# Side-chain changes in a minibinder against a YchJ family protein

The target is a YchJ family protein from Thalassotalea, possibly a single domain of it.

Target sequence: MKCPCQSGYSYDNCCQALHLDQVIANSPEQLMRSRYSAYALSLGQYLYNTYHSEKQTGLTVDELEQWARATTWLKLEINQTTESTVTFTATYTEAGQLYQIQEHSRFTQEHGAWRYVDGDILVHQQLPKPKRNEKCPCGSLKKLKQCCGVRSNLL

Starting binder sequence: QRNPNRIPSFKELERDLRIFAEYVKEELKVSESMARELAYLGLAYLIEKGRRLNTDPFFFILSKLKKWVKEQ

A model of the two together, with the target as the first chain:
């Protein structure tokens, strides 16, 4: 299957090795993409483990998995990266509604491994719901009914 | 930034409140004033836990607010 992080690679050639703890992320962008795909796959333990240790207090794997199951992630765009930050824009659905969220995310290293610290939400907005014959909001240029329509609960 | 416990500025908090209150209003179908009040409570909870309003807490706090409103 294609990697949910939308790198264009298959999962087994992209985020799977990170999710299986076989390699560590080499950059904030790689970590952010691996967390995005972990959200899409409801991998709560991976999301928990990749938070900075001081941000793990009061957070549970079950809560992370519940949040991941409540959302369907359609599109990821990396807008900007620095040595320790990523700004991304994502398109997702929740309860049949289409949203766009933009975050400036901050990362640091603990014991040589990149960890997610926190971020600023710069944009959050509801987008108009596309019709079944309109282009899919994932950016594939396919019609919604022939692409993400069923899994996104937009039909 | 390498400081995981940085305290947000007033500008950052004002932005978080504005963004989150609009989302709360839309999702819970409450008045604008109620949405601001709920968003403020959610943000105060995050600050007490040393957290910011980033994507994960955005969904987490809404879920808690939904349960609270439903139980009222």
């Amino acid at each position: 299957m294609k990697c949910p992080c939308q790198s264009g690679y298959s999962y087994d050639n992209c985020c799977q090795a990170l999710h299986l703890d076989q390699v560590i992320a080499n950059s904030p962008e790689q970590l952010m993409r691996s967390r995005y795909s972990a959200y899409a796959l409801s991998l709560g333990q991976y999301l928990y483990n990749t938070y900075h240790s001081e941000k793990q207090t009061g957070l549970t794997v079950d809560e992370l998995e519940q949040w991941a199951r409540a959302t369907t992630w359609l599109k990821l765009e990396i807008n900007q990266t620095t040595e320790s930050t990523v700004t991304f824009t994502a398109t997702y659905t929740e309860a049949g509604q289409l949203y766009q969220i933009q975050e400036h995310s901050r990362f640091t290293q603990e014991h040589g491994a990149w960890r997610y610290v926190d971020g600023d939400i710069l944009v959050h907005q509801q987008l108009p719901k596309p019709k079944r014959n309109e282009k899919c909001p994932c950016g594939s240029l396919k019609k919604l009914k022939q692409c993400c329509g069923v899994r996104s609960n937009l039909l | 930034q390498r400081n995981p416990n940085r305290i947000p500025s007033f500008k950052e908090l004002e932005r978080d409140l504005r963004i989150f209150a609009e989302y709360v209003k839309e999702e819970l179908k409450v008045s604008e004033s109620m949405a601001r009040e709920l968003a403020y409570l959610g943000l105060a909870y995050l600050i007490e836990k040393g957290r910011r309003l980033n994507t994960d807490p955005f969904f987490f706090i809404l879920s808690k607010l939904k349960k609270w409103v439903k139980e009222q």

All structures and binding outcomes described here are computed predictions, not measurements.

Candidate 1. Changing binder glutamate 27 to arginine is predicted to weaken binding greatly. In the first helix, Glu27 hydrogen bonds to and rests against target Tyr99, close to the like charge of target Glu94. Arginine might be expected to relieve that repulsion, but the variant cannot be placed reliably on the target, and the contacts do not explain why.

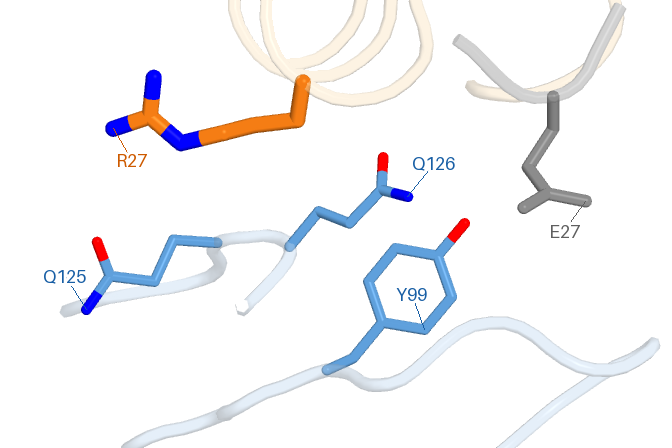
Binder glutamate 27 to arginine, overlaid on the earlier pose, with the old side chain gray, the new one orange, and target Tyr99, Gln125 and Gln126 blue. Only one of the repeated predictions is pictured each time, with dashes for its possible hydrogen bonds; the discussion ignores those that don't recur across predictions.

Candidate 2. With binder arginine 15 changed to glutamine, predicted binding is much weaker. Arg15, in the first helix, lies against target Asp120 and forms a salt bridge with it. Glutamine is shorter and uncharged, which may be why no dependable complex emerges.

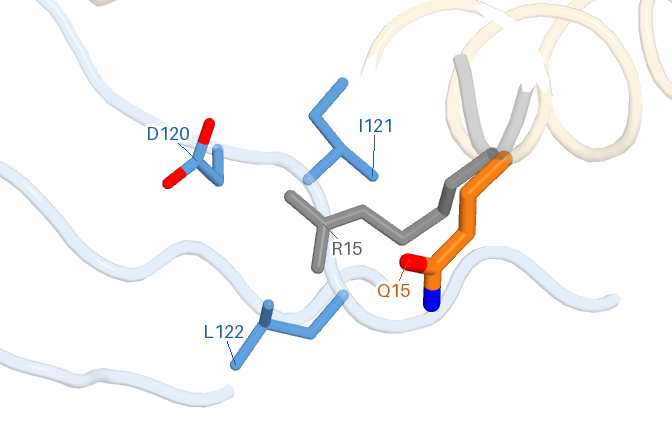
Binder arginine 15 to glutamine, overlaid on the earlier pose, with target Asp120, Ile121 and Leu122.

Candidate 3. Changing binder isoleucine 19 to valine and arginine 52 to glycine is strongly disfavored by the calculation. Ile19, in the first helix, touches target Ile121. Arg52, in a loop, lies against target Asp118 and pairs with Asp120, though near the positive Arg106. The variant's placement is uncertain, and either the smaller hydrophobic group or the lost salt bridge could be responsible.

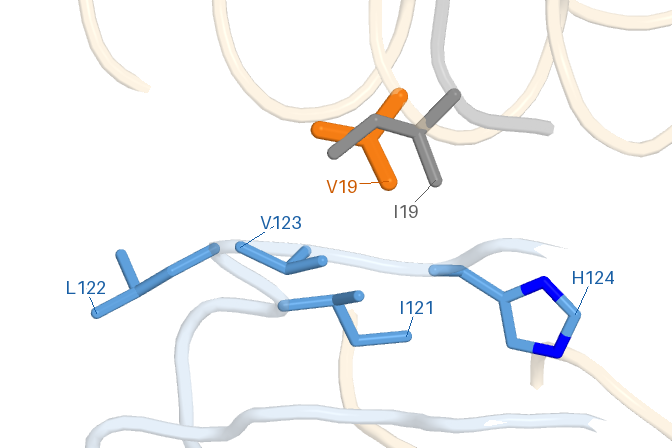
Binder isoleucine 19 to valine, with target Ile121, Leu122, Val123 and His124.

Candidate 4. Changing binder asparagine 54 to serine is predicted to strengthen binding greatly. In the loop before the third helix, serine keeps the hydrogen bond to target Tyr116 and the contact with Gly119, but no longer touches Asp118. Binder Leu53 trades its packing against target Ile121 for a backbone-to-backbone hydrogen bond with it. Binder Arg15 shifts from target Asp120 toward Leu122, and binder Arg51 reaches the backbone of target Thr57. The smaller side chain plausibly lets the loop settle against the target strand. This becomes the working design.

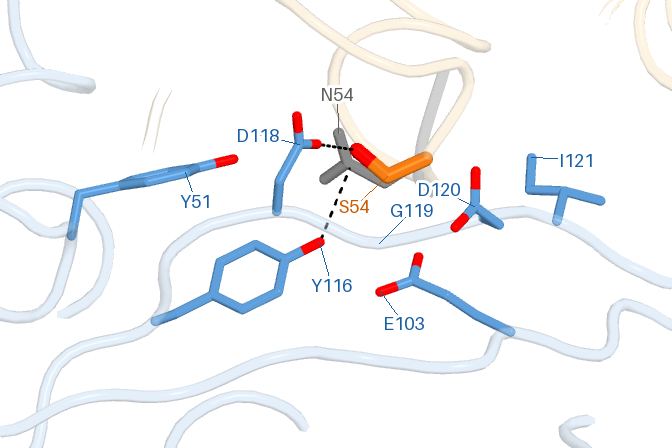
Binder asparagine 54 to serine, with target Tyr116, Asp118, Gly119 and Ile121 among the residues drawn.

Candidate 5. When binder arginine 52 changes to valine and lysine 66 to leucine, predicted binding is sharply reduced. Lys66, in the third helix, has no lasting target contact, whereas Arg52 touches target Asp118 and pairs with Asp120. The model finds no reliable complex. Removing the positive charge beside these aspartates is the likelier cause, although neither change is tested alone.

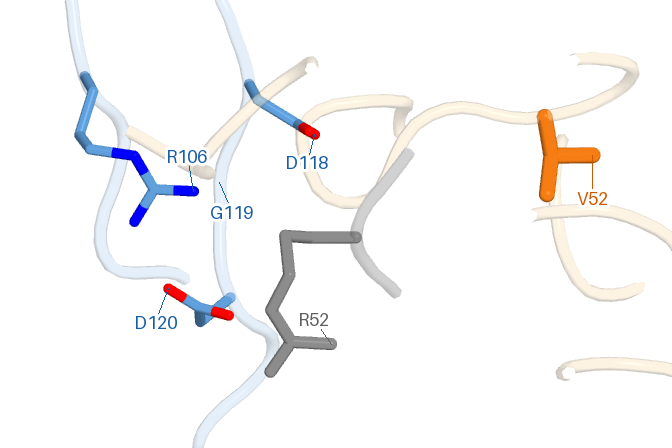
Binder arginine 52 to valine, overlaid on the earlier pose, with target Arg106, Asp118 and Asp120.

Candidate 6. The calculation strongly disfavors changing binder aspartate 56 to isoleucine. Near the start of the third helix, Asp56 forms a salt bridge with target Arg35 and hydrogen bonds with Tyr39 and Tyr51. Isoleucine can supply none of these, which probably explains why the variant finds no convincing position on the target.

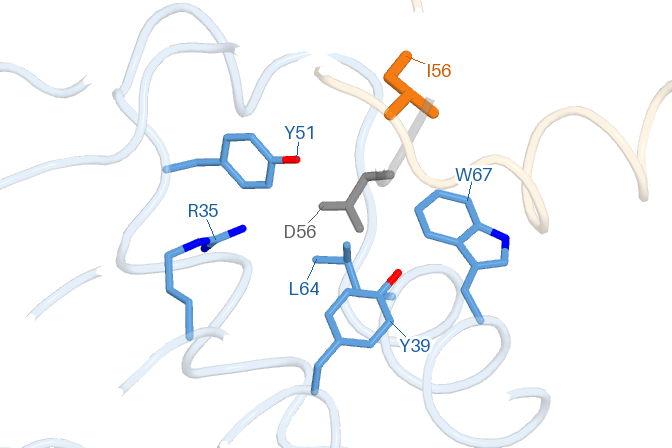
Binder aspartate 56 to isoleucine, overlaid on the earlier pose, with target Arg35, Tyr39, Tyr51 and Trp67.

Candidate 7. Changing binder arginine 15 to leucine makes predicted binding far weaker. In the working design, Arg15 hydrogen bonds to the backbone of target Ile121 and lies along Leu122. Leucine only grazes these residues, and the bond from binder Arg51 to target Thr57 also disappears. Despite its hydrophobic neighbors, the position seems to need a long hydrogen-bond donor.

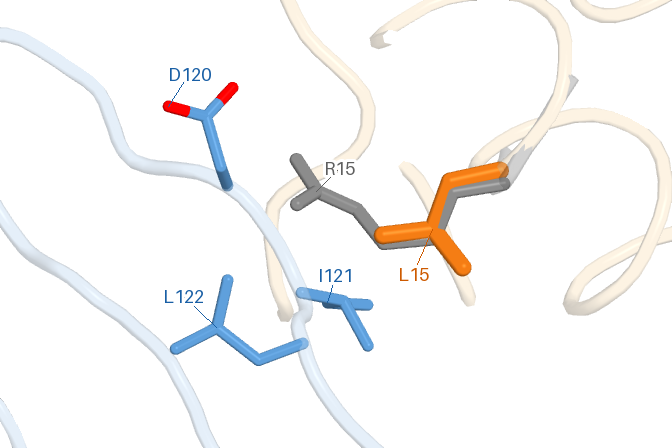
Binder arginine 15 to leucine, with target Asp120, Ile121 and Leu122.

Candidate 8. Together, binder isoleucine 19 to proline and glutamate 27 to arginine are predicted to weaken binding greatly. Pro19 gives up the packing against target Ile121 and Leu122, and binder Arg15 also leaves Leu122. Arg27 keeps a hydrogen bond to target Tyr99 and touches Glu94. Proline lacks the backbone NH that a helix needs, so a distorted first helix is a possible cause.

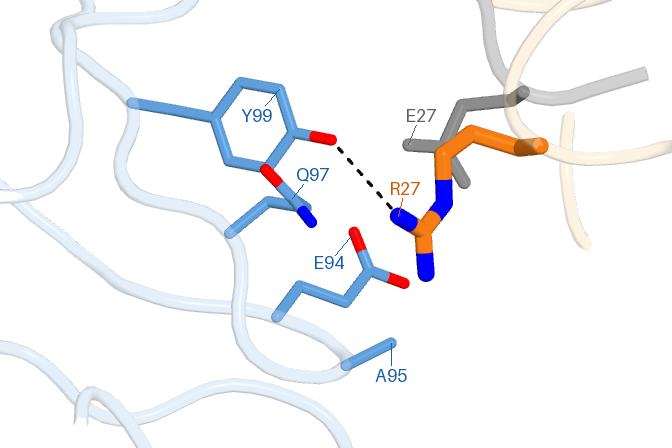
Binder glutamate 27 to arginine, with target Glu94, Ala95, Gln97 and Tyr99.

Candidate 9. With binder glutamate 27 to arginine as the only change, predicted binding is essentially unchanged. Arg27 replaces the repulsion from target Glu94 with a salt bridge but loses the hydrogen bond to target Tyr99, which now bonds to binder Glu26. The result points to proline as the liability in candidate 8. It also suggests that the loss in candidate 1 depends on the Asn54 background. The working design keeps Glu27.

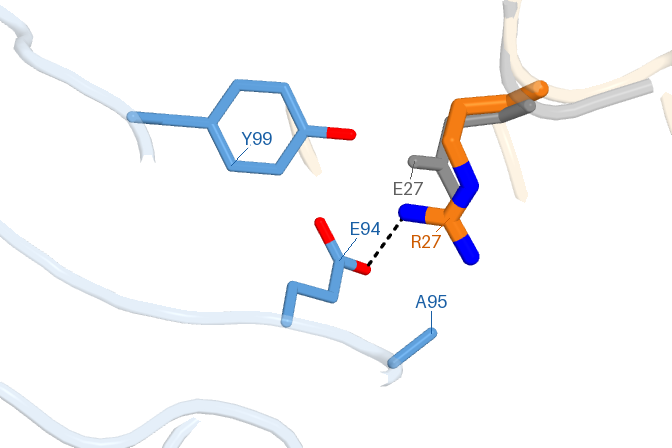
Binder glutamate 27 to arginine, with target Glu94, Ala95 and Tyr99.

Candidate 10. Predicted binding is greatly reduced by changing binder arginine 15 to isoleucine. The bond to the backbone of target Ile121 and the contact with Leu122 are lost, with nothing steady in their place. Glutamine, leucine and isoleucine all lack arginine's reach and charge, so one or both probably matter here.

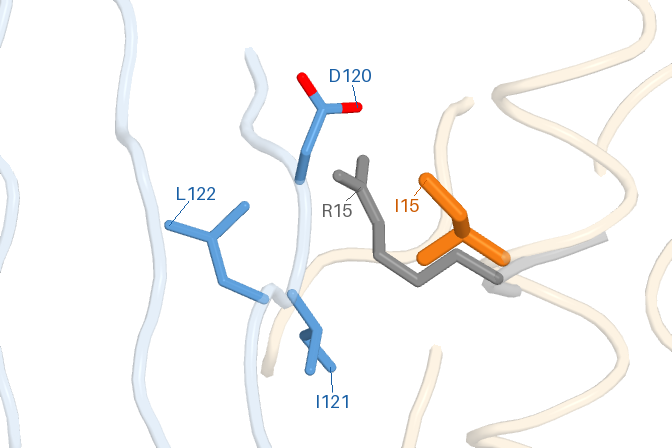
Binder arginine 15 to isoleucine, with target Asp120, Ile121 and Leu122.

Candidate 11. Changing binder threonine 55 to serine is predicted to weaken binding. At the start of the third helix, both residues hydrogen bond to target Glu103 through backbone and side chain, but only threonine packs against target Ile101. Its methyl group therefore appears to contribute alongside the hydroxyl.

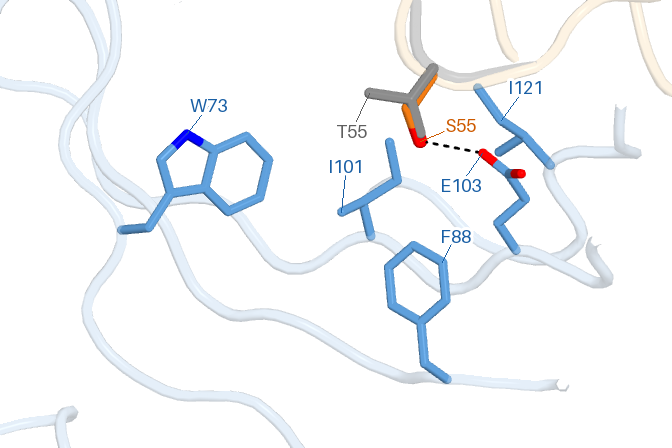
Binder threonine 55 to serine, with target Trp73, Ile101 and Glu103 among the residues drawn.

Candidate 12. Changing binder arginine 2 to tyrosine and glutamate 27 to tryptophan is strongly disfavored by the calculation. In the N-terminal loop, Tyr2 exchanges a salt bridge with target Glu54 for hydrogen bonds and packing around target Arg106 and Asp118. Trp27 touches target Glu94 but makes no bond to Tyr99. Binder Tyr23 loses its hydrogen bond to target Glu94, and binder Arg15 leaves target Leu122. The new contacts apparently fail to offset these losses, which cannot be assigned to either change alone.

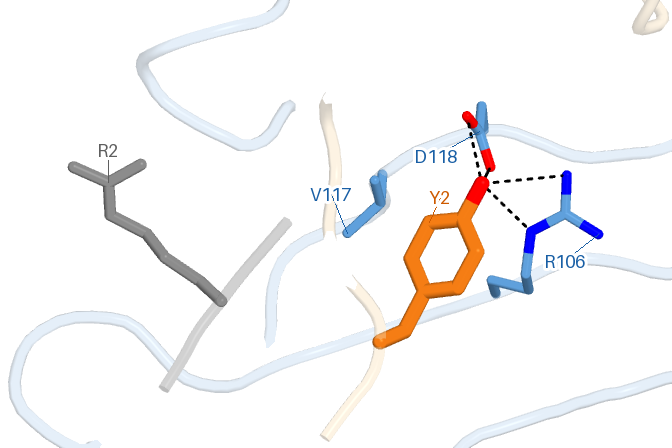
Binder arginine 2 to tyrosine, with the old binder overlaid on the new pose, beside target Arg106, Val117 and Asp118.

Candidate 13. With binder glutamate 26 changed to isoleucine and phenylalanine 58 to methionine, predicted binding is improved. In the first helix, Glu26 scarcely reaches the target, whereas Ile26 packs against target Gln97, Tyr99 and Gln126. Met58, in the third helix, keeps the contacts with target Ile121 and His124. Binder Ile19 gains contacts with target Val123 and His124, and binder Tyr23 with target Glu94. Added hydrophobic surface and a more flexible side chain may together seat the first helix more closely. Both changes enter the working design.

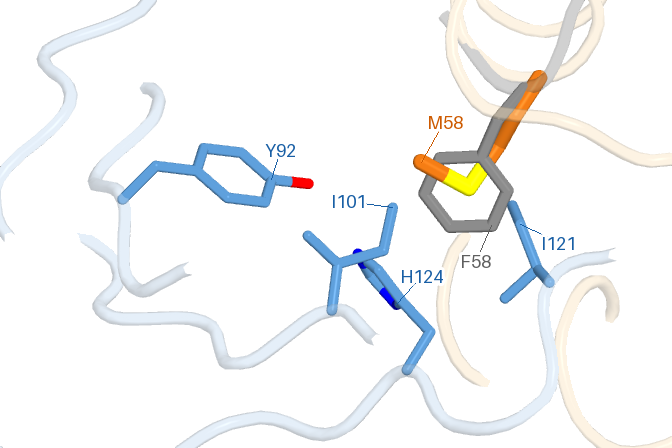
Binder phenylalanine 58 to methionine, with target Tyr92, Ile101, Ile121 and His124.

Candidate 14. On this background, changing binder glutamate 27 to arginine leaves predicted binding about the same. Arg27 forms a salt bridge with target Glu94 but gives up the hydrogen bond and packing with Tyr99. Binder Tyr23 no longer packs against target Glu94, nor binder Ile26 against target Gln97. Gains and losses seem to cancel, and Glu27 stays.

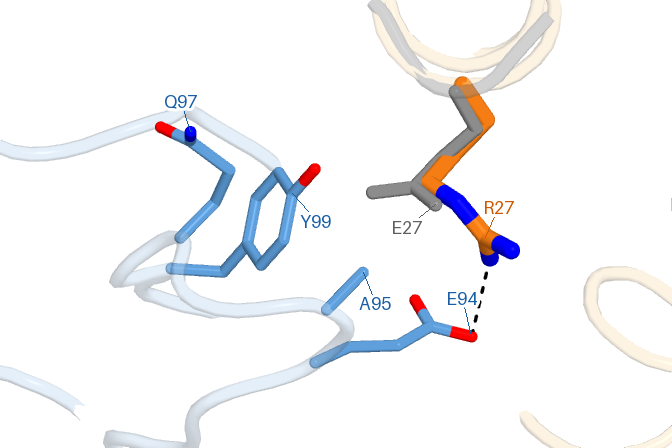
Binder glutamate 27 to arginine, with target Glu94, Ala95, Gln97 and Tyr99.

Candidate 15. Changing binder leucine 53 to phenylalanine and serine 63 to lysine has little effect on predicted binding. Phe53 keeps the loop's backbone bond with target Ile121 and adds side-chain packing there. In the third helix, Ser63 only brushes target Trp67, while Lys63 hydrogen bonds to target Gln66. Some packing by binder Glu27 and Asp56 is lost, perhaps offsetting these additions. Neither change is kept.

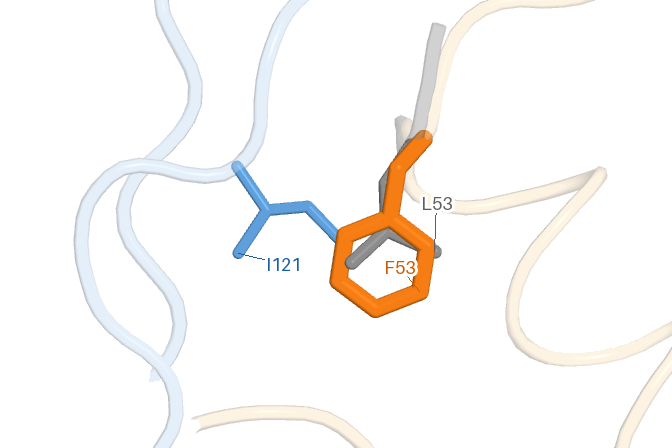
Binder leucine 53 to phenylalanine, with target Ile121.

Candidate 16. Predicted binding is weaker when binder isoleucine 26 changes to lysine and methionine 58 returns to phenylalanine. Lys26 hydrogen bonds to target Gln126 but loses isoleucine's packing, while Phe58 touches the same target residues as methionine. The contacts that binder Ile19 and Tyr23 gained in candidate 13 disappear. This supports the pairing of Ile26 and Met58 without showing which matters more.

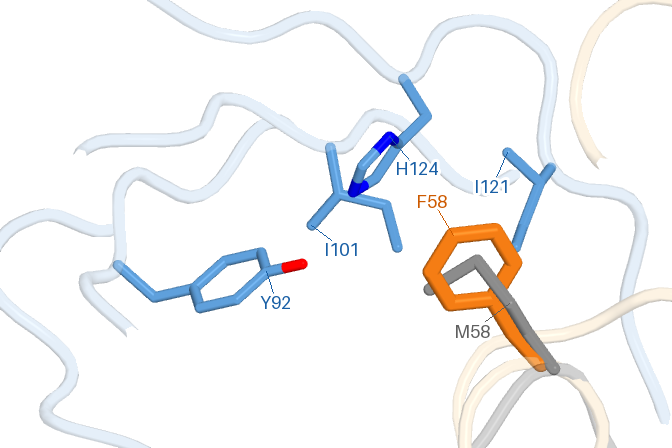
Binder methionine 58 to phenylalanine, with target Tyr92, Ile101, Ile121 and His124.

Candidate 17. Changing binder phenylalanine 60 to leucine is neither clearly favored nor disfavored by the calculation. This third-helix residue still packs against target Trp67 but no longer reaches Glu63. Binder Arg51 gains a contact with target Leu59, and binder Ser63 a hydrogen bond to target Trp67. An aromatic ring seems dispensable here, though the working design retains Phe60.

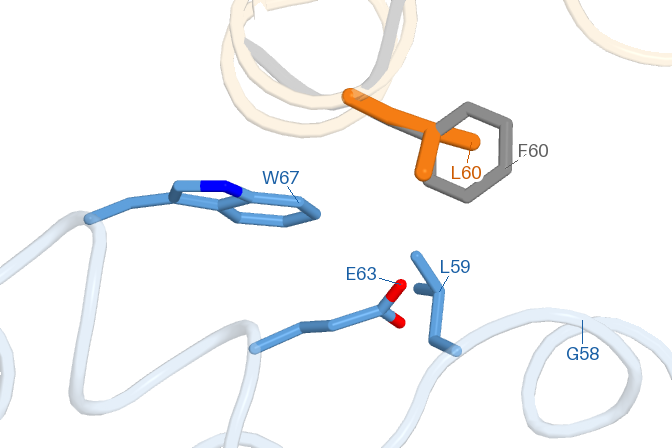
Binder phenylalanine 60 to leucine, with target Gly58, Leu59, Glu63 and Trp67.

Candidate 18. Changing binder tyrosine 23 to isoleucine reduces predicted binding. From the first helix, Tyr23 hydrogen bonds to target Glu94 and packs against Glu94, Tyr99 and His124. Isoleucine retains only the His124 contact. Binder Arg15 also loses its bond to target Ile121, and binder Ile19 its contacts with target Val123 and His124, despite new packing by binder Arg51 and Met58. Tyrosine's ring and hydroxyl probably help position the whole helix.

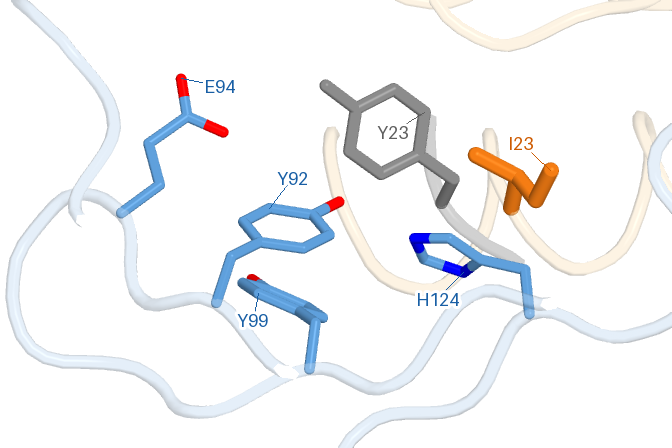
Binder tyrosine 23 to isoleucine, with target Tyr92, Glu94, Tyr99 and His124.

Candidate 19. With binder glutamate 27 changed to arginine and serine 63 to lysine, predicted binding is effectively unchanged. Arg27 again trades target Tyr99 for a salt bridge with Glu94, and Lys63 again bonds to target Gln66. Binder Tyr23, Ile26 and Asp56 each lose some packing, which may balance the new polar contacts. Neither change is carried forward.

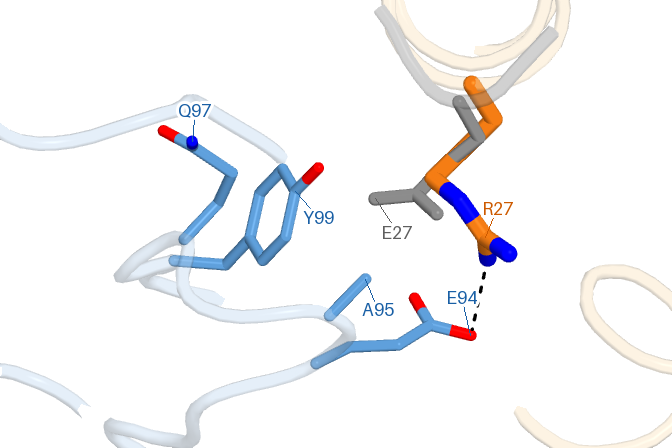
Binder glutamate 27 to arginine, with target Glu94, Ala95, Gln97 and Tyr99.

The best design is candidate 13, which carries asparagine 54 to serine, glutamate 26 to isoleucine and phenylalanine 58 to methionine. Its interface is modelled with confidence, and its predicted binding is much stronger than that of the starting design.

Final binder sequence: QRNPNRIPSFKELERDLRIFAEYVKIELKVSESMARELAYLGLAYLIEKGRRLSTDPMFFILSKLKKWVKEQ

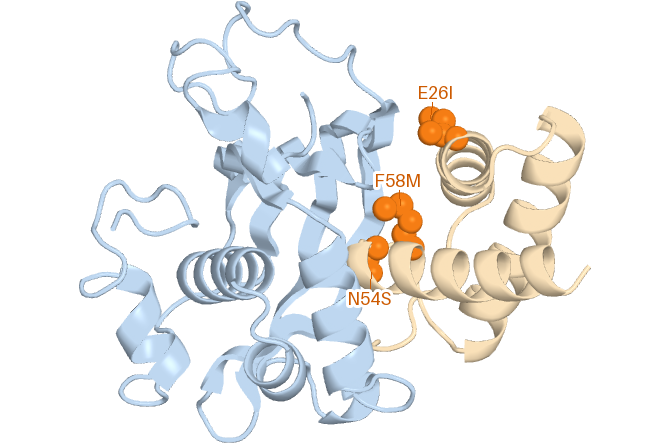
The whole final complex, with the target pale blue, the binder pale orange and the side chains that differ from the start as orange spheres.

Along the target strand that includes Asp118 to His124, the predictions favor a small serine at binder position 54 and a backbone hydrogen bond from binder position 53 to target Ile121. They favor arginine at binder position 15 and, less certainly, at 52 beside target Asp120. The binder's first helix does best with isoleucine at 19, tyrosine at 23 to reach target Glu94, and isoleucine at 26 against target Tyr99, the last supported only together with methionine at 58.

In the binder's third helix, the predictions favor threonine at 55, for its hydroxyl and methyl groups, and aspartate at 56, for target Arg35, Tyr39 and Tyr51. Binder Phe59 packs among target Tyr39, Trp67, Trp73 and Tyr92 but is never varied, while binder position 60 accepts phenylalanine or leucine. The calculations argue against proline in the first helix and against hydrophobic replacements for binder Arg15, Tyr23 or Asp56. New polar contacts from binder positions 27 and 63 come at the expense of existing packing and bring no predicted gain.